# Side-chain changes in a nanobody designed against Clostridium shikimate kinase

The starting design is a 116-residue nanobody (VHH) modelled against shikimate kinase from Clostridium. All structures and effects described here are predictions from a structural model, and none has been verified by experiment.

Target sequence: MFNNVILIGMPGSGKSTIGRLLSSKLSYGFYDTDKAIELNENMTIEEMFELKGEIYFREKERMLINDLLKMNKYVISTGGGMPIYFDNLKRLKKTGITVFINSSLEVLIKRSPNLNNRPLLKDYAEKNMRSLYYERINIYNQCDIIVQDNGYNADYIAEAITKKLFKY

Starting design: EVQLVESGGGLVQAGGSLRLFCAASGFTLRFSVVAWLRQAPGKRREWVALIAPSGRAEYADSVKDRFTISRDNAKNTVSLQMNSLKPEDTAIYFCARTDDYGQILWGQGTQVTVSS

In silico complex, binder last:
């Protein structure tokens, strides 16, 4: 079994839900990098952007990888941007096996509460998400394992990851 | 604090040109998808153009071939060059960026008025 399993994917790919299921299947701990940063900073990410700036948050993501390198037997859910900034993906690969949960754009749009709650901005939101997906896919595809999310069942995706991990 | 500030709006004759700027602070545009949207009087805010970190641009059909979006990572700005302007381009123009947590950051907007 691996030291850690690192879940990577677009915002809205269900990394936390899938990660909790996967951690149970593996008898691993569960660790959410966004929640860890919020706890360490004693503020929400929204507050952090407002009071400290987004650059500050991206530096905290980078520094957190030092802690991840010391961890063992965790499923780690990352923020959508964490593998994108700096050389973070390269360093995340040293913490464990990286798994890209490749949710289709249709799935991501369906899961987005902002799109469903803000119909007047639907065209902008869909184009923004498509453009972001296109820009990130080449980085995400560098993960050790890729799992396609064609369904809407988190347990199915967690099981698919488990099967790929055993063959890795 | 994260912020977007638009500039370059004004009054222009039909057929003329105008260049809008969007300056970012508190985050880097290098990794961001940035969009321009506009809102005409009595109309919904509509998407106009976007630019990806790679420089790949997309445009609404109504402005295609007349507008050009570009980025300047050194200045942390995005610009919108608007050529062959028409009265129907009259609107408040906003730049926008959506973060990874679903929050849309808007500028305050800059007025563009195209006289016939």
């Amino acid at each position: 079994m691996f030291n850690n399993v690192i879940l990577i994917g677009m915002p809205g790919s269900g990394k936390s839900t899938i990660g909790r299921l996967l951690s149970s299947k593996l008898s691993y701990g569960f660790y959410d990098t966004d929640k860890a940063i919020e706890l360490n900073e004693n503020m929400t990410i929204e507050e952090m952007f407002e009071l400290k700036g987004e650059i500050y948050f991206r530096e905290k993501e980078r520094m957190l990888i030092n802690d991840l390198l010391k961890m063992n037997k965790y499923v780690i859910s990352t923020g959508g941007g964490m593998p994108i900034y700096f050389d973070n993906l390269k360093r995340l690969k040293k913490t464990g096996i990286t798994v890209f949960i490749n949710s289709s754009l249709e799935v991501l749009i369906k899961r987005s509460p902002n799109l469903n709650n803000r119909p007047l901005l639907k065209d902008y939101a869909e184009k923004n998400m498509r453009s972001l997906y296109y820009e990130r896919i080449n980085i995400y595809n560098q993960c050790d394992i890729i799992v396609q999310d064609n369904g809407y069942n988190a347990d199915y995706i967690a099981e698919a990851i488990t099967k790929k991990l055993f063959k890795y | 604090e994260v912020q977007l500030v638009e500039s370059g709006g004004g009054l222009v004759q039909a057929g003329g040109s105008l260049r809008l700027f969007c300056a970012a602070s508190g985050f880097t545009l290098r990794f961001s998808v940035v969009a321009w949207l506009r809102q005409a009087p009595g109309k919904r805010r509509e998407w106009v153009a976007l630019i990806a970190p790679s420089g790949r641009a997309e445009y609404a059909d109504s402005v295609k071939d007349r507008f050009t979006i570009s980025r300047d990572n050194a200045k942390n700005t995005v610009s919108l060059q608007m050529n062959s302007l028409k009265p129907e381009d009259t609107a408040i123009y906003f730049c926008a960026r959506t973060d990874d947590y679903g929050q849309i950051l808007w500028g305050q907007g800059t007025q563009v008025t195209v006289s016939s």

Residues are numbered sequentially along each chain, without an antibody numbering scheme. The binder's CDR3 reaches target residues including Asp34, Phe49, Arg58 and Arg136. CDR1 lies against the target's Glu54, Ile55, Tyr85 and Leu132, and CDR2 follows the helix carrying Lys127, Ser131 and Glu135. Framework side chains cover the target's Leu120, Leu121 and Tyr124. Each mutant makes one change to the best design so far and is compared with it.

## E58D

The binder's Glu58, in CDR2, has no steady contact with the target. With E58D, predicted binding improves over the starting design. Asp58 forms a salt bridge with the target's Lys127, probably because the shorter side chain holds its carboxylate in a more suitable place. The change is carried forward.

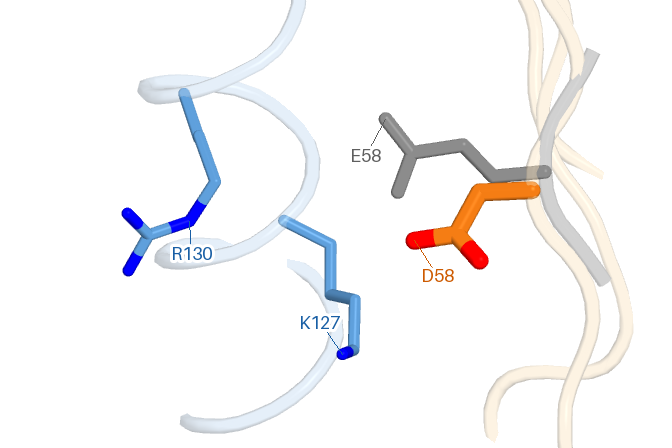
E58D beside the target's Lys127 and Arg130, with the old side chain gray, the new one orange and target residues blue. These views use one predicted model apiece and draw its polar contacts as dashes; the discussion ignores those that don't recur across predictions.

## A52V

Ala52, in the binder's CDR2, rests against the target's Glu135. If A52V is introduced, binding is predicted to weaken greatly. Val52 still touches Glu135, but the binder's Arg56 loses its salt bridge to that residue. A branch so near the backbone may disturb the loop's fit, and Ala52 stays.

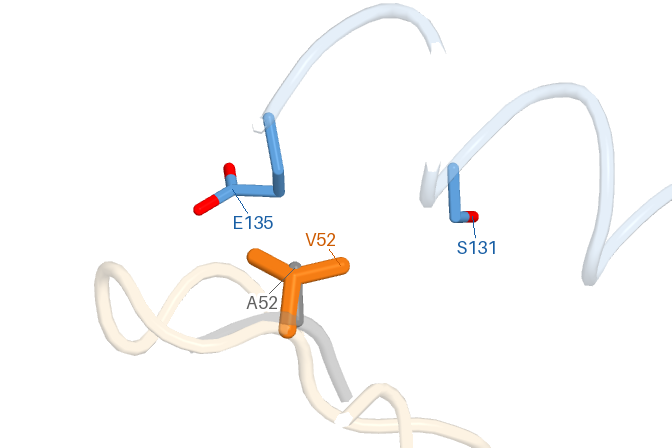
A52V with the target's Ser131 and Glu135.

## D99F

The binder's Asp99, in CDR3, lies against the target's Phe49. With D99F, we expect looser binding. Phe99 touches both Phe49 and the target's Glu54, but CDR1 gives up Gly26's backbone hydrogen bonds to target Glu54 and Ile55, along with Phe27's contact with Glu54. The ring seems to gain its place at CDR1's expense, and the change is dropped.

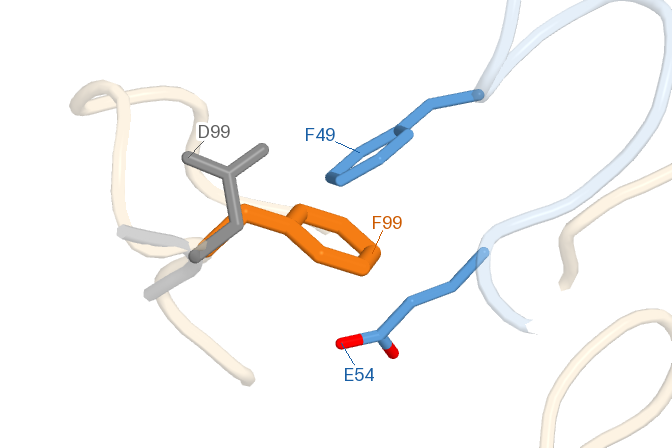
D99F with the target's Phe49 and Glu54.

## L50P

Leu50, in the binder's CDR2, leans on the target's Lys127. For L50P, the computed result is a large loss in binding relative to the best design so far. The mutant cannot be placed reliably on the target. Proline lacks a backbone NH and restricts the chain, so it may distort the strand leading into the loop. Leu50 stays.

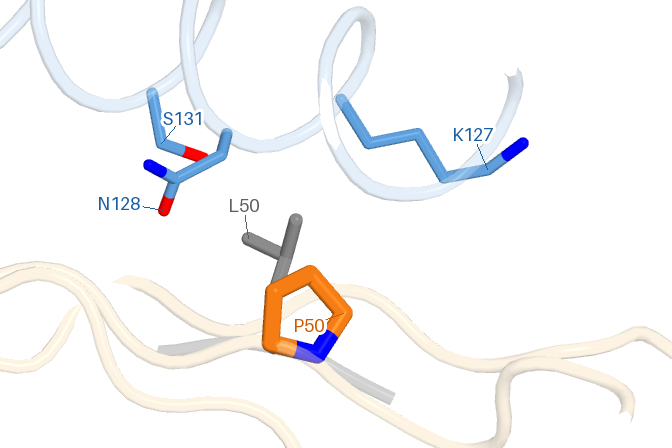
L50P with the target's Lys127, Asn128 and Ser131.

## Y101T

The binder's Tyr101, in CDR3, hydrogen-bonds to the target's Asp34 and nestles among Asp34, Ile45, Phe49 and Phe57. When Y101T is applied, the predicted hold on the target weakens. Thr101 touches only target Ile45 and Glu46, and the binder's Gly26 and Phe27 lose their contacts. Threonine is probably too short to fill the pocket or bring its hydroxyl to Asp34, and the change is dropped.

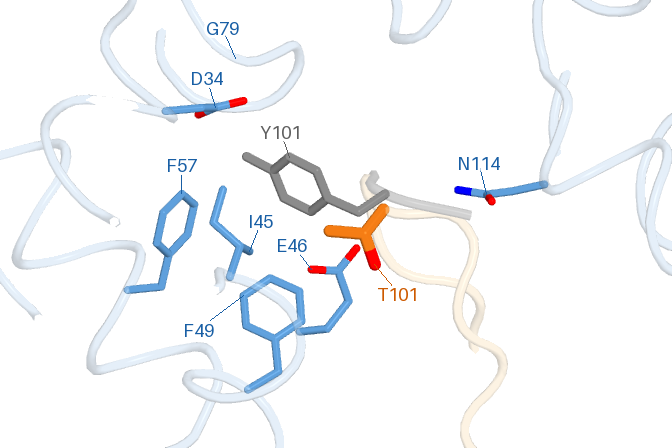
Y101T with target residues including Asp34, Ile45, Glu46, Phe49 and Phe57.

## A52K

This mutant replaces the binder's Ala52, which touches the target's Glu135, with lysine. A52K is predicted to be neutral for affinity. Lys52 lies along target Ser131 and Glu135 without forming a salt bridge. Since lysine fits where valine does poorly, the position likely objects to branching near the backbone more than to length. Ala52 is retained.

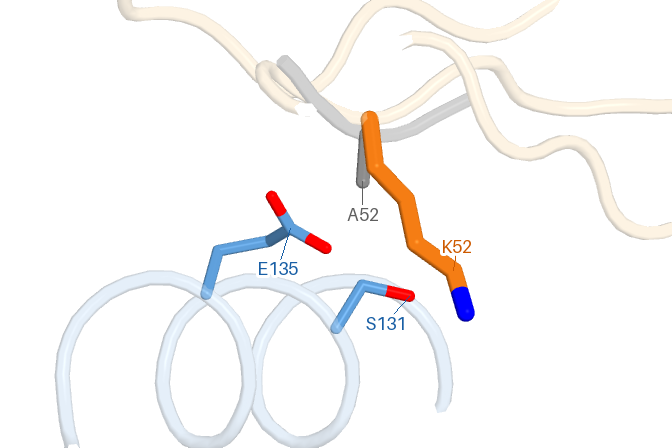
A52K with the target's Ser131 and Glu135.

## F27W

Phe27, in the binder's CDR1, sits against the target's Glu54. Predicted binding for F27W falls far below that of the best design so far. Trp27 only grazes Glu54, and the binder's Gly26 loses its backbone hydrogen bonds. The binder's Gln103 picks up target Glu46, and its Arg97 is no longer near the like charge of target Arg58, but neither compensates. The larger ring probably unseats CDR1, so Phe27 stays.

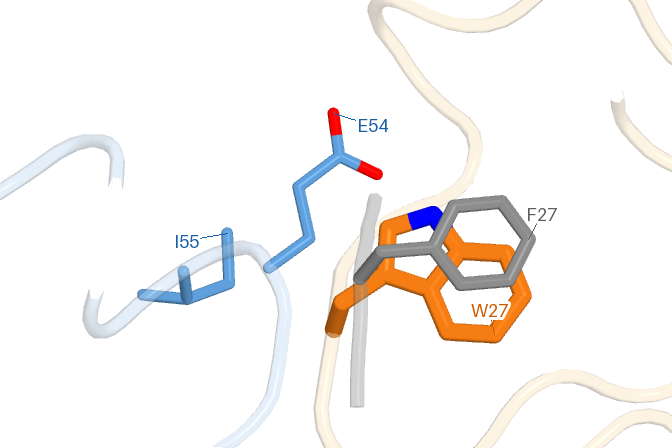
F27W with the target's Glu54 and Ile55.

## Y101D

Here aspartate replaces the binder's Tyr101, whose ring sits among the target's Ile45, Phe49 and Phe57 and whose hydroxyl reaches Asp34. If Y101D is introduced, binding is expected to weaken sharply. No dependable arrangement of the complex emerges. Like threonine, aspartate probably leaves the pocket underfilled, and it also brings negative charge toward Asp34. Tyr101 stays.

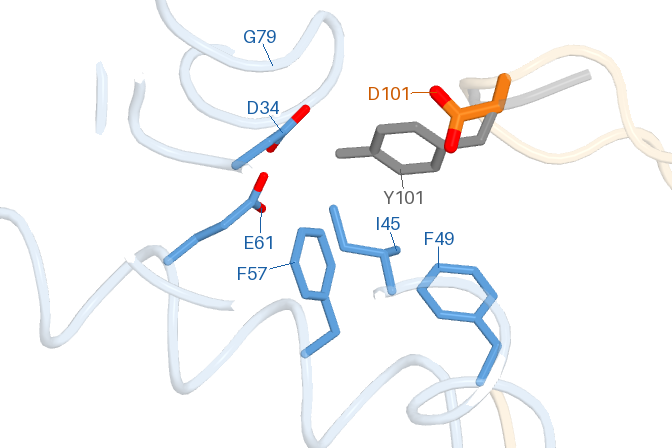
Y101D with target residues including Asp34, Ile45, Phe49, Phe57 and Glu61.

## D100S

The binder's Asp100, in CDR3, forms salt bridges with the target's Arg58 and Arg136, hydrogen-bonds to the backbone of Gly81 and touches Pro11. With D100S, we expect much looser binding. The model finds no convincing placement for the mutant. Serine is small and polar but cannot balance the arginines, which suggests that the charge matters. The change is dropped.

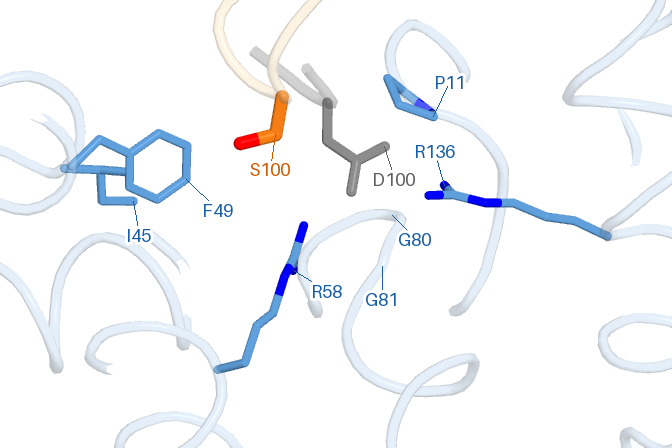
D100S laid onto the earlier design's pose, with target residues including Pro11, Arg58, Gly81 and Arg136.

## S54D

Ser54, in the binder's CDR2, hydrogen-bonds to the target's Glu135 through both backbone and side chain. For S54D, the result is a large loss in predicted binding. The binder's position on the target becomes uncertain. A likely cause is that a hydroxyl donor gives way to a carboxylate that repels Glu135. Ser54 stays.

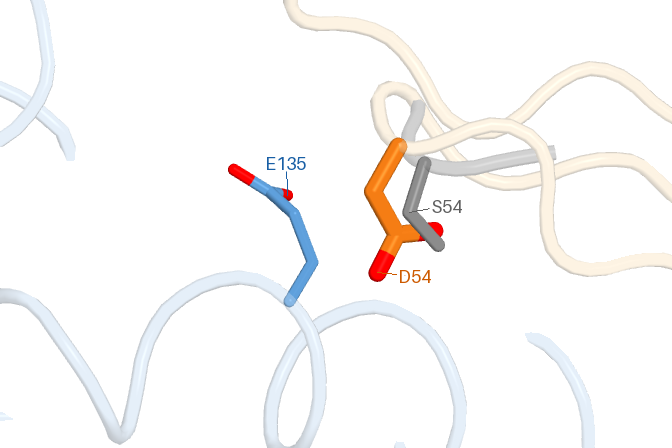
S54D with the target's Glu135.

## F31Y

The binder's Phe31, in CDR1, rests on the target's Ile84 and Tyr85. When F31Y is applied, the modelled interaction strengthens. Tyr31 keeps those contacts and adds a hydrogen bond to the backbone of target Phe86. The gain probably comes from the hydroxyl finding a partner at no cost to the ring's fit. F31Y is carried forward with E58D.

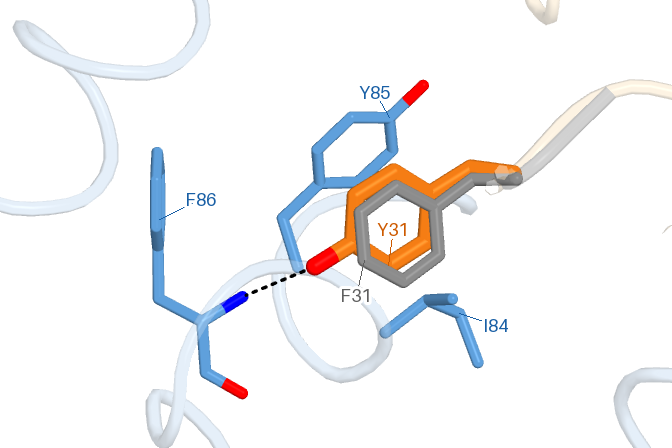
F31Y with the target's Ile84, Tyr85 and Phe86.

## I104V

Ile104, in the binder's CDR3, touches the target's Arg118 and Tyr124. I104V leaves predicted affinity about the same. Val104 keeps the contact with Tyr124 and loses the one with Arg118, which suggests that the latter contributes little. Ile104 is retained.

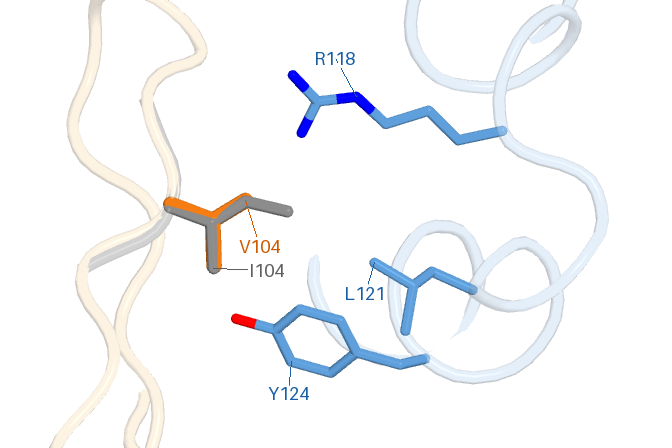
I104V with the target's Arg118, Leu121 and Tyr124.

## T98I

The binder's Thr98, in CDR3, hydrogen-bonds to the target's Tyr124 through backbone and side chain. Predicted binding for T98I improves on the best design so far. Ile98 fits against target Tyr124, Ala125 and Asn128. On the binder, Arg97 gains a backbone hydrogen bond to Tyr124 and Ala96 comes into contact with it, while Ile104 loses touch with it. Broader nonpolar contact apparently outweighs the lost hydroxyl. T98I is carried forward with E58D/F31Y.

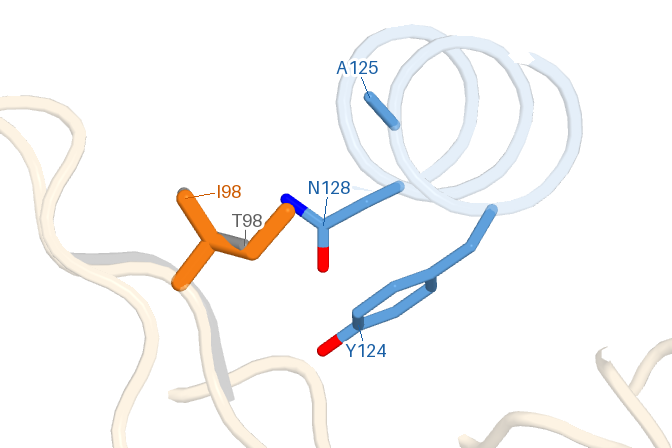
T98I with the target's Tyr124, Ala125 and Asn128.

## D100Y

Tyrosine now replaces the binder's Asp100, the partner of the target's Arg58 and Arg136. If D100Y is introduced, binding is predicted to weaken greatly. The complex has no trustworthy modelled arrangement. As with serine, the negative charge is gone, and the ring may also crowd the target's loop around Gly81. Asp100 stays.

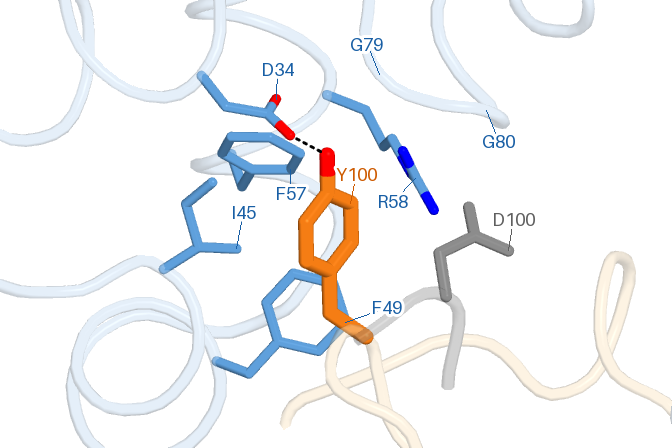
D100Y with target residues including Asp34, Phe49, Arg58, Gly79 and Gly80.

## V33W

Val33, in the binder's CDR1, sits against the target's Asn128, Ser131 and Leu132. With V33W, we expect far looser binding. Trp33 hydrogen-bonds to Ser131 and touches Leu132 and Glu135, and the binder's Tyr31, Ile98 and Gln103 also gain contacts. However, its Gly26 and Phe27 lose their hold around target Glu54 and Ile55. The bulky ring probably shifts the whole binder, and the change is dropped.

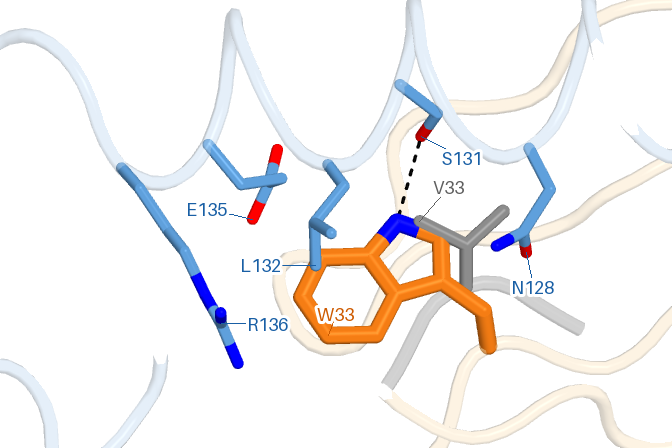
V33W with the target's Asn128, Ser131, Leu132, Glu135 and Arg136.

## G102L

The binder's Gly102, in CDR3, makes a backbone hydrogen bond to the target's Asn114. For G102L, computed binding is on a par with the best design so far. Leu102 trades that bond for contact with target Pro11, Ser112 and Leu115, and the binder's Ile104 regains target Tyr124. Meanwhile the binder's Ile98 loses target Ala125, and Asp100 loses its bond to target Gly81 and nears the like charge of target Glu54. Gains and losses seem to cancel, and Gly102 is retained.

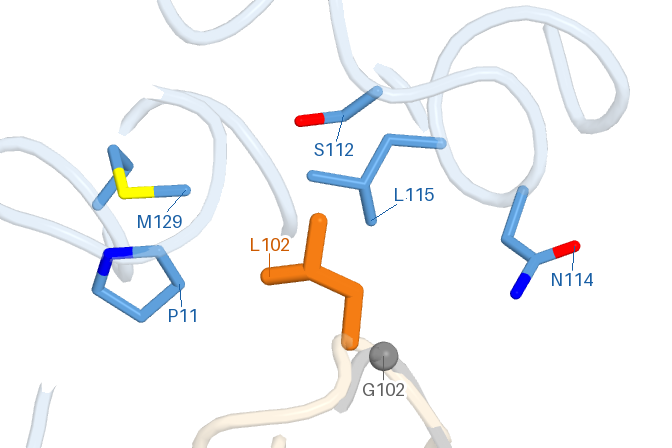
G102L with target residues including Pro11, Ser112, Asn114 and Leu115.

## D100W

This mutant puts tryptophan in place of the binder's Asp100, which pairs with the target's Arg58 and Arg136 beside Pro11 and Gly81. When D100W is applied, the predicted hold on the target weakens sharply. The model cannot settle on a placement. Small and large neutral replacements fare alike here, so the missing carboxylate is the likeliest common cause. Asp100 stays.

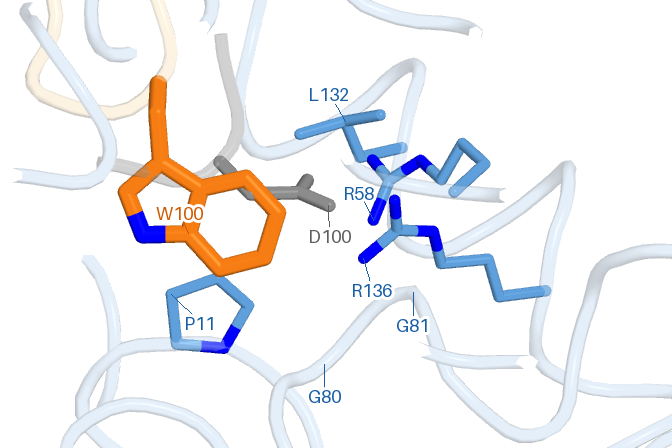
D100W with target residues including Pro11, Arg58, Gly81 and Arg136.

## The final design

The best design overall is F31Y/E58D/T98I. It is predicted to bind far better than the starting design, and its interface is modelled with confidence. The Tyr31 and Ile98 contacts persist. The salt bridge from the binder's Asp58 to the target's Lys127 is not among the final contacts, so that explanation remains tentative.

Final design: EVQLVESGGGLVQAGGSLRLFCAASGFTLRYSVVAWLRQAPGKRREWVALIAPSGRADYADSVKDRFTISRDNAKNTVSLQMNSLKPEDTAIYFCARIDDYGQILWGQGTQVTVSS

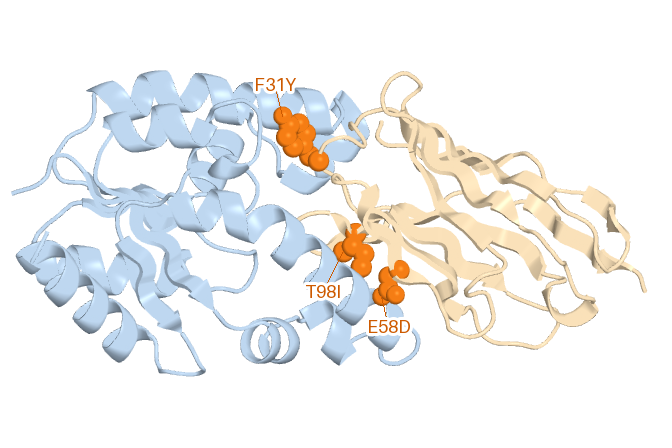
The final complex, with the target pale blue, the binder pale orange and the side chains that differ from the start as orange spheres.

## What this target wants from a binder

In CDR3, the predictions favor aspartate at binder position 100, facing the target's Arg58 and Arg136, and tyrosine at 101, filling the pocket beside the target's Asp34. They prefer isoleucine to threonine at 98, against the target's Tyr124. Positions 102 and 104 tolerate leucine and valine respectively, without predicted gain.

In CDR1, they favor tyrosine at 31, reaching the backbone of the target's Phe86, with phenylalanine at 27 and a compact valine at 33. In CDR2, they favor leucine at 50, an unbranched side chain at 52, serine at 54 to hydrogen-bond with the target's Glu135, and aspartate at 58.

The predictions argue against removing the charge at 100, shrinking 101, placing an acid at 54 or putting proline at 50. They also disfavor added bulk at 27, 33 or 99: each such change tried costs the backbone hydrogen bonds between the binder's Gly26 and the target's Glu54 and Ile55, and lowers predicted binding despite making new contacts.